The target is 2-phosphosulfolactate phosphatase from Micrococcales.

Target sequence: MEQTRYQVRFDWATTGAHAIGADADVIVWVDAITEPGSDVDLNSLPQGPVVVFTDLTSAHAVAQWVIDLQVKLAKRILIAVVAAGSSRDGQLRVTTEDLLAAGAVIDQLAALGLDATSPEAAAAEAAYRGLSRATSHLLTAVTTTATTEPQPEQLKVNTALTAADVRVIRA

Starting minibinder sequence: RFRSARVRERYRHLAKLPYAPERFREAFRRAVEVGDVNDISDADVEILREFERRFGIRGPLERQ

Predicted structure:
């Protein structure tokens, strides 16, 4: 178990989910650019936590959902932010888009008062904050092999989304 | 990094949570109406700080 003394934790892939998430109350599964048929296998994650999905646009809504959970449970909850990354020959490839989407969630959590972040989570937050003005541009560059350009609103946090819009994968 | 707009949005959201006790929701609502963290009454600051301690949410209140 890693990062156990921190409320907000960050790691990559299903291996990371087991390293930081086995004792967590919630896993935030981050996948900024989801391909059809690439949904996470819930059997590959630790069994205890509630699992919610986020992309970059949902980061604000997910942070609200998490603070709602903490208020509902009336306790300090443990939050494992896990970026999906991609796979090459069975090996994890960390992705800039998932790093920035994870950083956005962590930034939104800190803004809402859930800011006991691990060094790993703080680094992701710093990456998002340092690149936030360029996030749309950077994500467009990463996805330039796509046949369809993403819409500008898909490349930024959408503050009109609320906790009710959050995709809960496992309750 | 704290921003007053982010605190106002948090308070607006928490004011609507049905499972938060009414005294806290009323204080959040009044804080949103005031519009500036520095202008929240001393009585409401104490209520908001009690919420933060009870629910483990780090508050950005800076009444100095």
């Amino acid at each position: 178990m890693e990062q156990t003394r921190y409320q907000v934790r960050f790691d990559w892939a299903t291996t990371g989910a087991h390293a930081i998430g086995a004792d967590a109350d919630v896993i935030v599964w981050v996948d900024a650019i989801t391909e059809p048929g690439s949904d996470v296998d819930l059997n590959s994650l630790p069994q205890g936590p509630v699992v919610v999905f986020t992309d970059l646009t949902s980061a604000h809504a997910v942070a609200q959902w998490v603070i709602d959970l903490q208020v509902k449970l009336a306790k300090r909850i443990l939050i494992a932010v896990v970026a999906a990354g991609s796979s090459r020959d069975g090996q994890l490839r960390v992705t800039t888009e998932d790093l920035l989407a994870a950083g956005a969630v962590i930034d939104q959590l800190a803004a809402l008062g859930l800011d006991a972040t691990s060094p790993e989570a703080a680094a992701a937050e710093a990456a998002y904050r340092g690149l936030s003005r360029a996030t749309s541009h950077l994500l467009t560059a990463v996805t330039t092999t796509a046949t369809t350009e993403p819409q500008p609103e898909q490349l930024k946090v959408n503050t009109a989304l609320t906790a009710a819009d959050v995709r809960v994968i496992r309750a | 990094r704290f921003r007053s707009a982010r605190v106002r949005e948090r308070y607006r959201h928490l004011a609507k949570l049905p499972y938060a006790p009414e005294r806290f929701r009323e204080a959040f609502r009044r804080a949103v109406e005031v519009g500036d963290v520095n202008d929240i009454s001393d009585a409401d600051v104490e209520i908001l700080r009690e919420f933060e301690r009870r629910f483990g949410i780090r508050g950005p209140l800076e009444r100095q």

All structures and outcomes below are model predictions, and none has been checked by experiment.

Problem 1. The starting design is the first reference, the design to beat. How does it fare with phenylalanine in place of Arg3, in the N-terminal loop, and tyrosine in place of His13, in helix 1?

Solution. The pair outperforms the start in silico and becomes the reference. Tyr13 keeps the histidine's contact with target Gln64 and its hydrogen bond to target Asp68, and also lies against the target's Ile67 and Asp68. Neither residue at position 3 makes a lasting contact. The larger ring at 13 is a plausible source of the gain, but this step does not separate the two mutations.

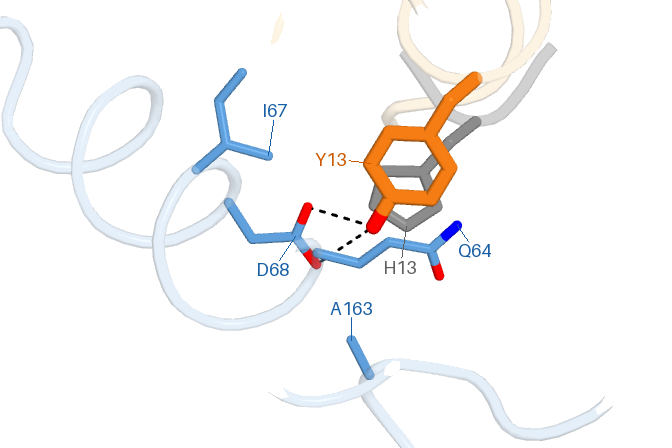
Tyrosine (new side chain, orange) in place of His13 (old side chain, gray), with target Gln64, Ile67, Asp68 and Ala163 in blue. These views use one predicted model apiece and draw its polar contacts as dashes; the text counts only contacts that most of the models share.

Problem 2. What follows from tyrosine in place of Arg10, in binder helix 1?

Solution. The variant is far inferior by the score, so Arg10 stays. Arginine donates a hydrogen bond to the backbone of target Ala111 and rests against target Leu112; tyrosine keeps only the Leu112 contact. Elsewhere, binder Arg6 and Arg63 gain hydrogen bonds to the target backbone at Asp107 and Ala110, respectively, and binder Tyr19 meets target Val71. These additions apparently cannot make up for losing the arginine and its bond.

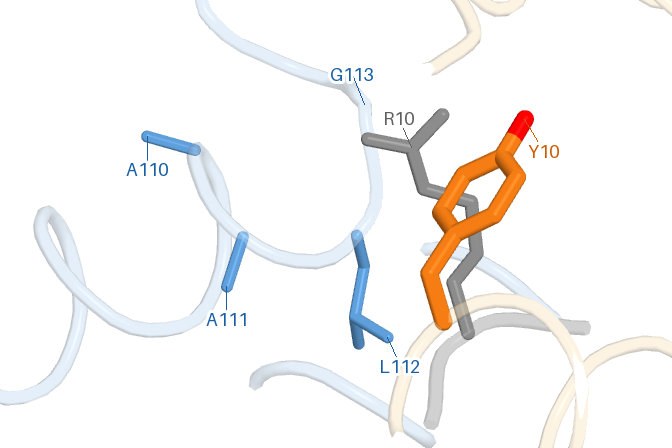
Tyrosine in place of Arg10, with target Ala110, Ala111, Leu112 and Gly113.

Problem 3. How does the binder respond to tyrosine in place of Arg54, in helix 3?

Solution. It underperforms in silico, and the mutation is dropped. Arginine only grazes target Ala74, whereas tyrosine settles against it. The fuller contact does not explain the decline.

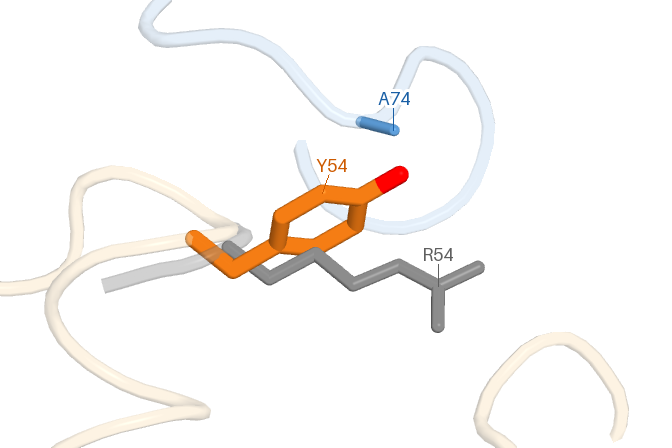
Tyrosine in place of Arg54, beside target Ala74.

Problem 4. What is the effect of threonine in place of Ile57, in the binder loop after helix 3?

Solution. This step underperforms by a wide margin in silico and is discarded. Ile57 fits against target Ile67 and Gly113, but with threonine the binder can no longer be placed reliably on the target. Both side chains branch at the beta carbon, so the likely difficulty is that threonine is shorter and brings a hydroxyl to a nonpolar contact.

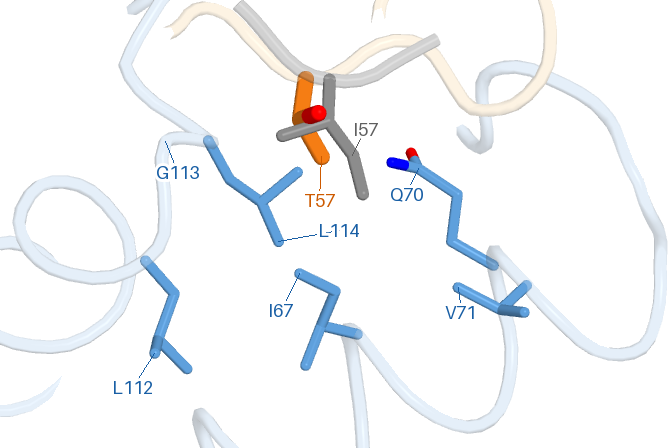
Threonine in place of Ile57, with target residues including Ile67, Val71 and Gly113.

Problem 5. What happens with glycine in place of Phe55, at the end of binder helix 3?

Solution. By the score it is greatly inferior, and the reference stands. Phe55 covers target Val71 and Ala74 while its backbone forms a hydrogen bond to target Gln70. The glycine variant has no well-defined docking arrangement. Removing the ring probably sacrifices hydrophobic contact, and glycine's flexibility may also loosen the end of the helix.

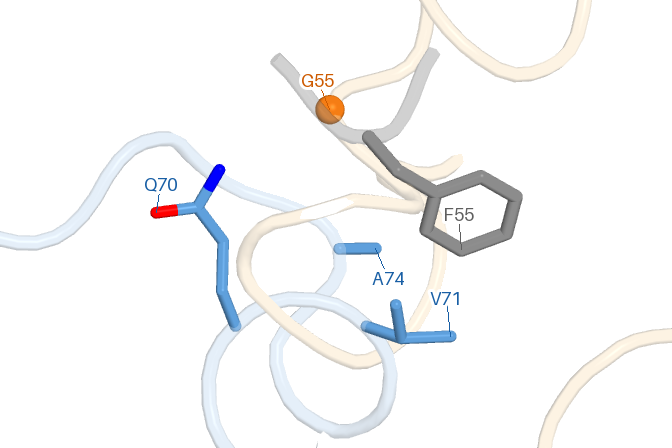
Glycine in place of Phe55, overlaid on the earlier design's pose, with target Gln70, Val71 and Ala74.

Problem 6. Two binder loops change together, with phenylalanine in place of Leu17 and asparagine in place of Arg58. What results?

Solution. The combination strongly underperforms in silico, and neither mutation is kept. In the reference, Leu17 touches target Asp68 and Val71, while Arg58 forms a salt bridge with target Asp115 and a backbone-to-backbone hydrogen bond with target Gly113. The variant's placement is too uncertain to assign contacts. Neutral asparagine cannot supply the salt bridge, and phenylalanine may be too bulky, so either could be responsible.

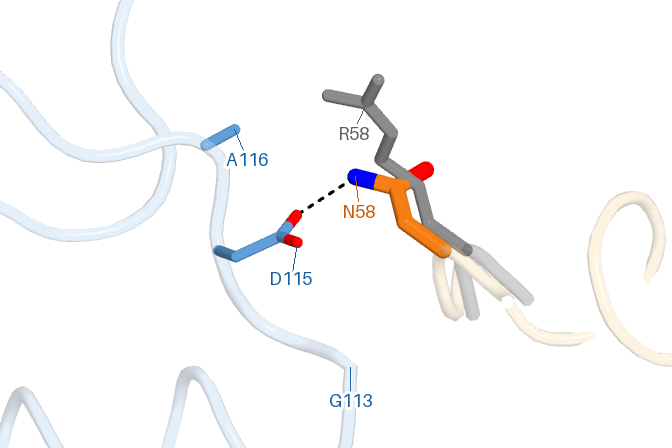
Asparagine in place of Arg58, with target Gly113, Asp115 and Ala116.

Problem 7. How does phenylalanine in place of Ala20, in the binder loop after helix 1, compare with the reference?

Solution. It is much inferior by the score, so alanine remains. Ala20 just brushes target Val71, and with phenylalanine the model finds no dependable binding position. There may be room for a methyl group here but not for a ring.

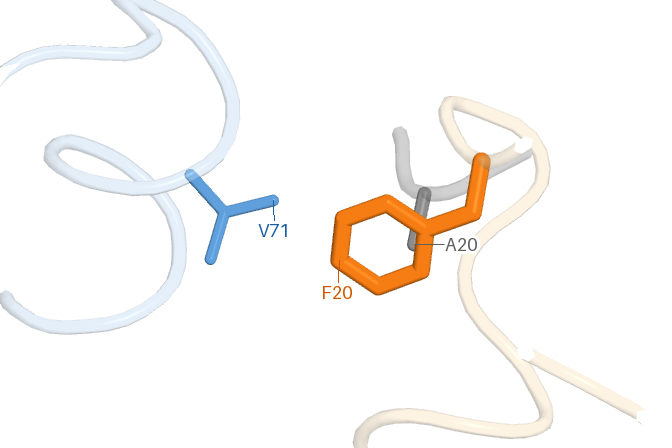
Phenylalanine in place of Ala20, near target Val71.

Problem 8. What comes of glycine in place of Lys16, in binder helix 1, together with valine in place of Phe55, in helix 3?

Solution. In silico the pair underperforms heavily, leaving the reference unchanged. Lys16 has no persistent target partner, whereas Phe55 engages target Gln70, Val71 and Ala74. Where the variant sits is unclear. Valine may lack the ring's reach, and glycine may weaken helix 1, but their effects cannot be told apart.

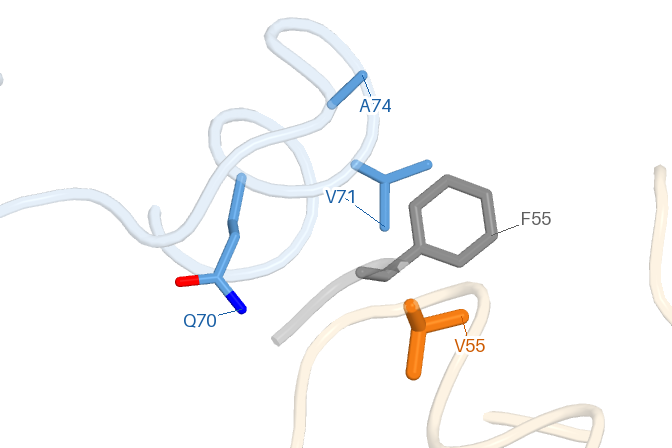
Valine in place of Phe55, with target Gln70, Val71 and Ala74.

Problem 9. What does leucine in place of Arg10 do in binder helix 1?

Solution. It makes the design far inferior by the score and is set aside. Arginine's contacts with target Ala111 and Leu112 give way to an uncertain binding arrangement. A leucine side chain cannot donate a hydrogen bond, and tyrosine also lost the bond to Ala111. Together they suggest that nonpolar contact is not enough here, and that arginine's long reach to the target backbone matters.

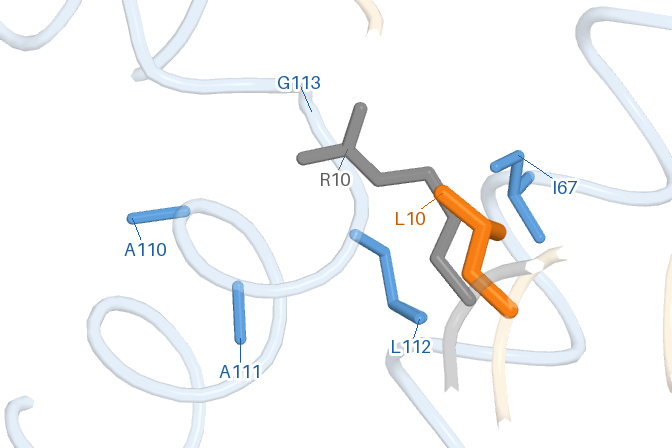
Leucine in place of Arg10, with target residues including Ile67, Ala111 and Leu112.

Problem 10. How does the design fare with glutamine in place of Arg6, earlier in the same helix?

Solution. It underperforms severely in silico, and Arg6 is retained. The arginine forms a salt bridge with target Asp107 and leans on target Ala111, although it also lies near the positive target Arg129. Glutamine holds no consistent contact. Losing the bridge and the packing seems to cost more than any relief from charge repulsion returns.

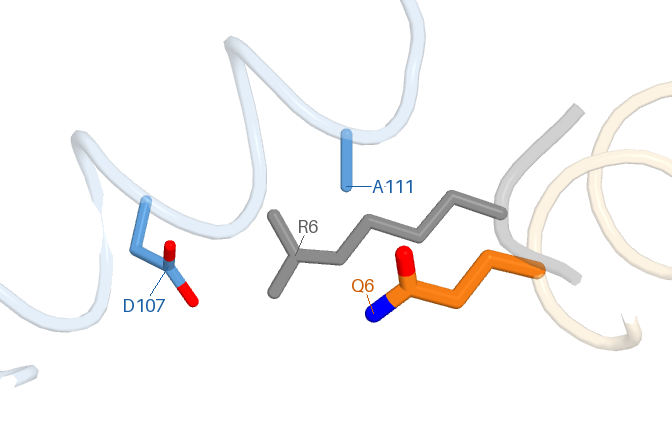
Glutamine in place of Arg6, with target Asp107 and Ala111.

Problem 11. What is the outcome of glutamine in place of Phe51, in binder helix 3?

Solution. The variant is inferior by the score, by a large margin, and is not kept. Phe51 makes only glancing contact with target Val71, yet with glutamine the binder's position becomes unreliable. So light a contact hardly explains the loss; the ring may also support the binder's own fold.

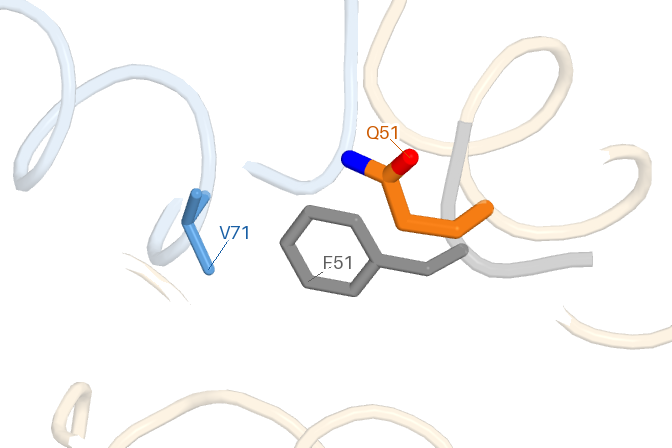
Glutamine in place of Phe51, near target Val71.

Problem 12. What happens with alanine in place of Pro60, in the binder's C-terminal loop?

Solution. Alanine is superior by the score and joins the reference. Neither residue has a stable contact with the target, so contacts do not account for the gain. Releasing proline's backbone constraint might let the neighboring loop settle more comfortably.

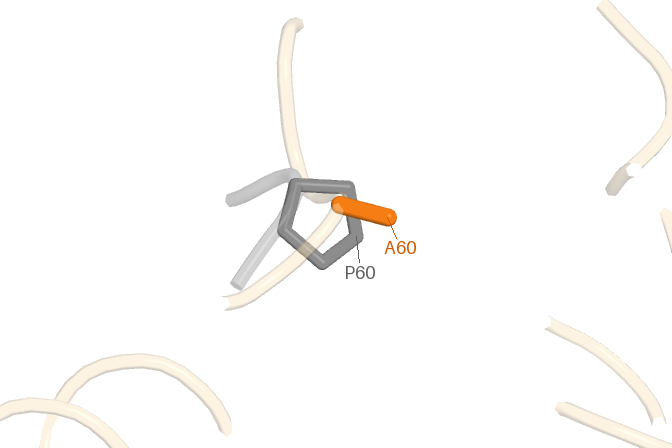
Alanine in place of Pro60, with no target residue near enough to draw.

Problem 13. How does the binder fare with tyrosine in place of Arg10, in helix 1, and glutamine in place of Phe55, in helix 3?

Solution. This step greatly underperforms in silico, and both mutations are dropped. Arg10 normally engages target Ala111 and Leu112, and Phe55 engages target Gln70, Val71 and Ala74. No trustworthy arrangement emerges for the variant. Tyr10 was already very costly alone, so the result says little about glutamine itself.

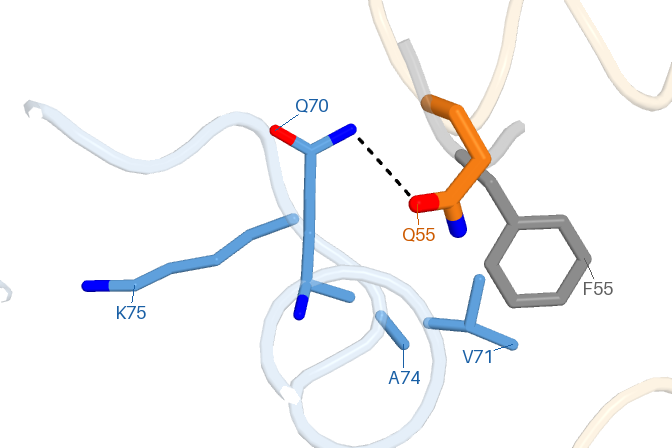
Glutamine in place of Phe55, with target Gln70, Val71, Ala74 and Lys75.

Problem 14. What follows from methionine in place of Phe55, in binder helix 3, and phenylalanine in place of Arg58, in the adjoining loop?

Solution. By the score the pair is far inferior, so the reference holds. Phe55 lies over target Val71 and Ala74, and Arg58 holds target Gly113 and Asp115, but the variant cannot be docked with confidence. Flexible methionine may be a poor substitute for a flat ring, and phenylalanine cannot form a salt bridge. Both steps that remove Arg58 fare badly, though neither isolates it.

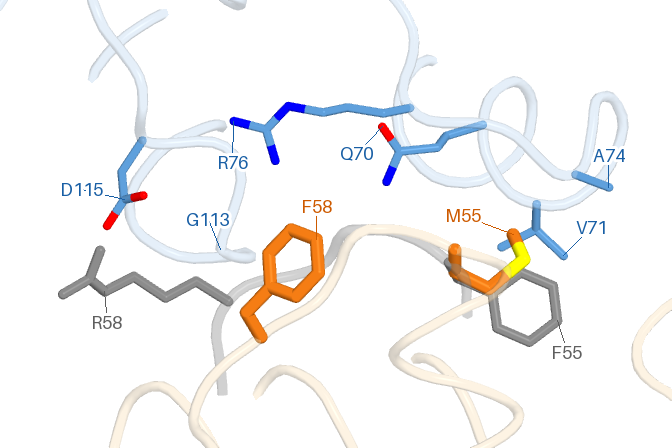
Methionine in place of Phe55 and phenylalanine in place of Arg58, with target Gln70, Val71, Ala74, Arg76, Gly113 and Asp115.

Problem 15. What is the effect of asparagine in place of Leu17, in the binder loop after helix 1?

Solution. The variant outperforms the reference in silico and replaces it. Leucine's nonpolar contact with target Val71 is exchanged for a hydrogen bond to target Asp68, and binder Arg58 gains close contact with target Asp115. An amide can donate a hydrogen bond to a carboxylate, which probably suits this spot better than a hydrocarbon does. That reading fits the earlier Phe17 result, although Arg58 also changed there.

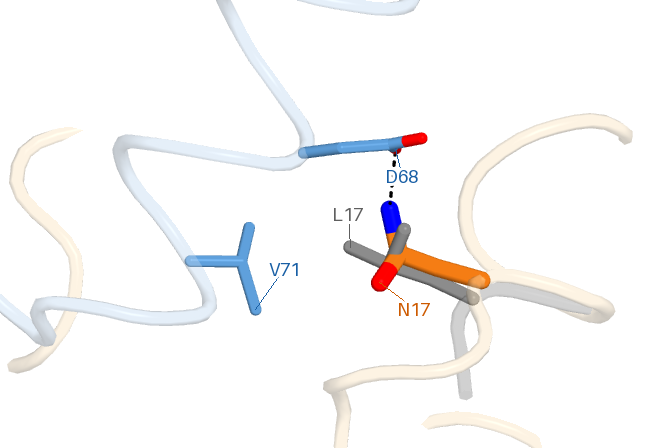
Asparagine in place of Leu17, with target Asp68 and Val71.

Problem 16. How does threonine in place of Phe55, in binder helix 3, compare with the reference?

Solution. Threonine is inferior by the score, and phenylalanine stays. Thr55 preserves the backbone hydrogen bond to target Gln70 but loses contact with target Val71 and Ala74, while binder Gly56 loses its own bond to Gln70. Every variant lacking Phe55 has fallen behind, with glycine and threonine tested alone. The ring likely both covers the nonpolar patch and helps position the following backbone.

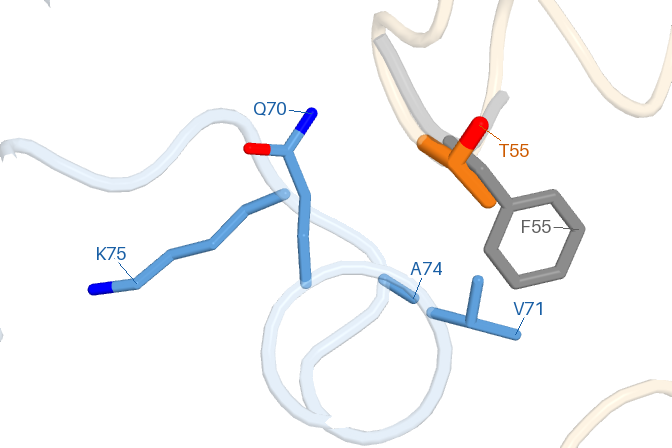
Threonine in place of Phe55, with target Gln70, Val71, Ala74 and Lys75.

Problem 17. What results from serine in place of Gly56, just after binder helix 3?

Solution. Serine outperforms glycine in silico and is carried forward. It keeps the hydrogen bond from its backbone to target Gln70 and adds contact with target Arg76. A small polar side chain appears to extend the interface without disturbing the existing bond.

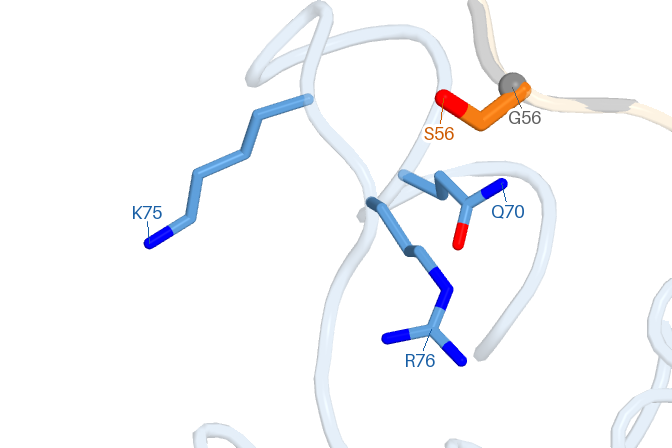
Serine in place of Gly56, with target Gln70, Lys75 and Arg76.

The best design overall carries phenylalanine in place of Arg3, tyrosine in place of His13, asparagine in place of Leu17, serine in place of Gly56 and alanine in place of Pro60. It is far superior to the start by the score, and its interface is predicted with confidence.

Final sequence: RFFSARVRERYRYLAKNPYAPERFREAFRRAVEVGDVNDISDADVEILREFERRFSIRGALERQ

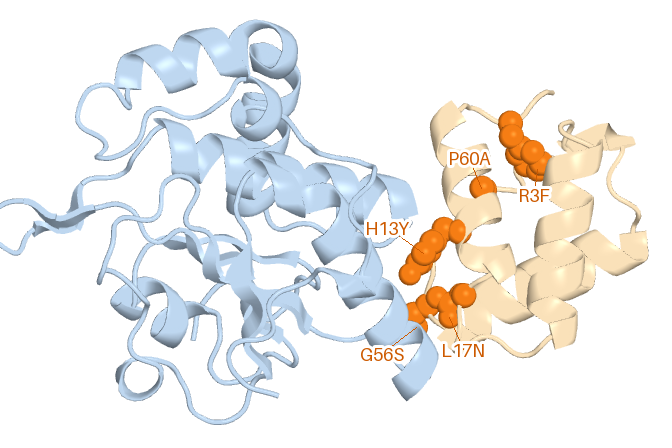
The whole final complex, with the target in pale blue, the binder in pale orange and side chains that differ from the start as orange spheres.

Against this target, the predictions favor arginines at three binder positions: Arg6 to pair with target Asp107, Arg10 to reach the backbone of target Ala111, and Arg58 to pair with target Asp115 while its backbone bonds to target Gly113. Single mutations support the first two, whereas the evidence for Arg58 comes from paired changes. Around target Asp68, they favor hydrogen bond donors, namely asparagine at 17 and tyrosine at 13, whose ring also covers target Gln64 and Ile67, although Tyr13 was introduced only together with Phe3. Binder Pro18 and Tyr19 also lie against Asp68, with Tyr19 extending to target Val71 and Lys72.

The target's nonpolar patch of Ile67, Val71 and Ala74 is best served, in these models, by aromatic rings at binder positions 51 and 55 and isoleucine at 57. Small residues suit the nearby loop, with serine at 56 and alanine at 60, and the backbones of 55 and 56 should stay within bonding distance of target Gln70. The predictions argue against removing the three arginines, putting smaller or polar residues at 51, 55 or 57, and introducing aromatic bulk at 20 or 54.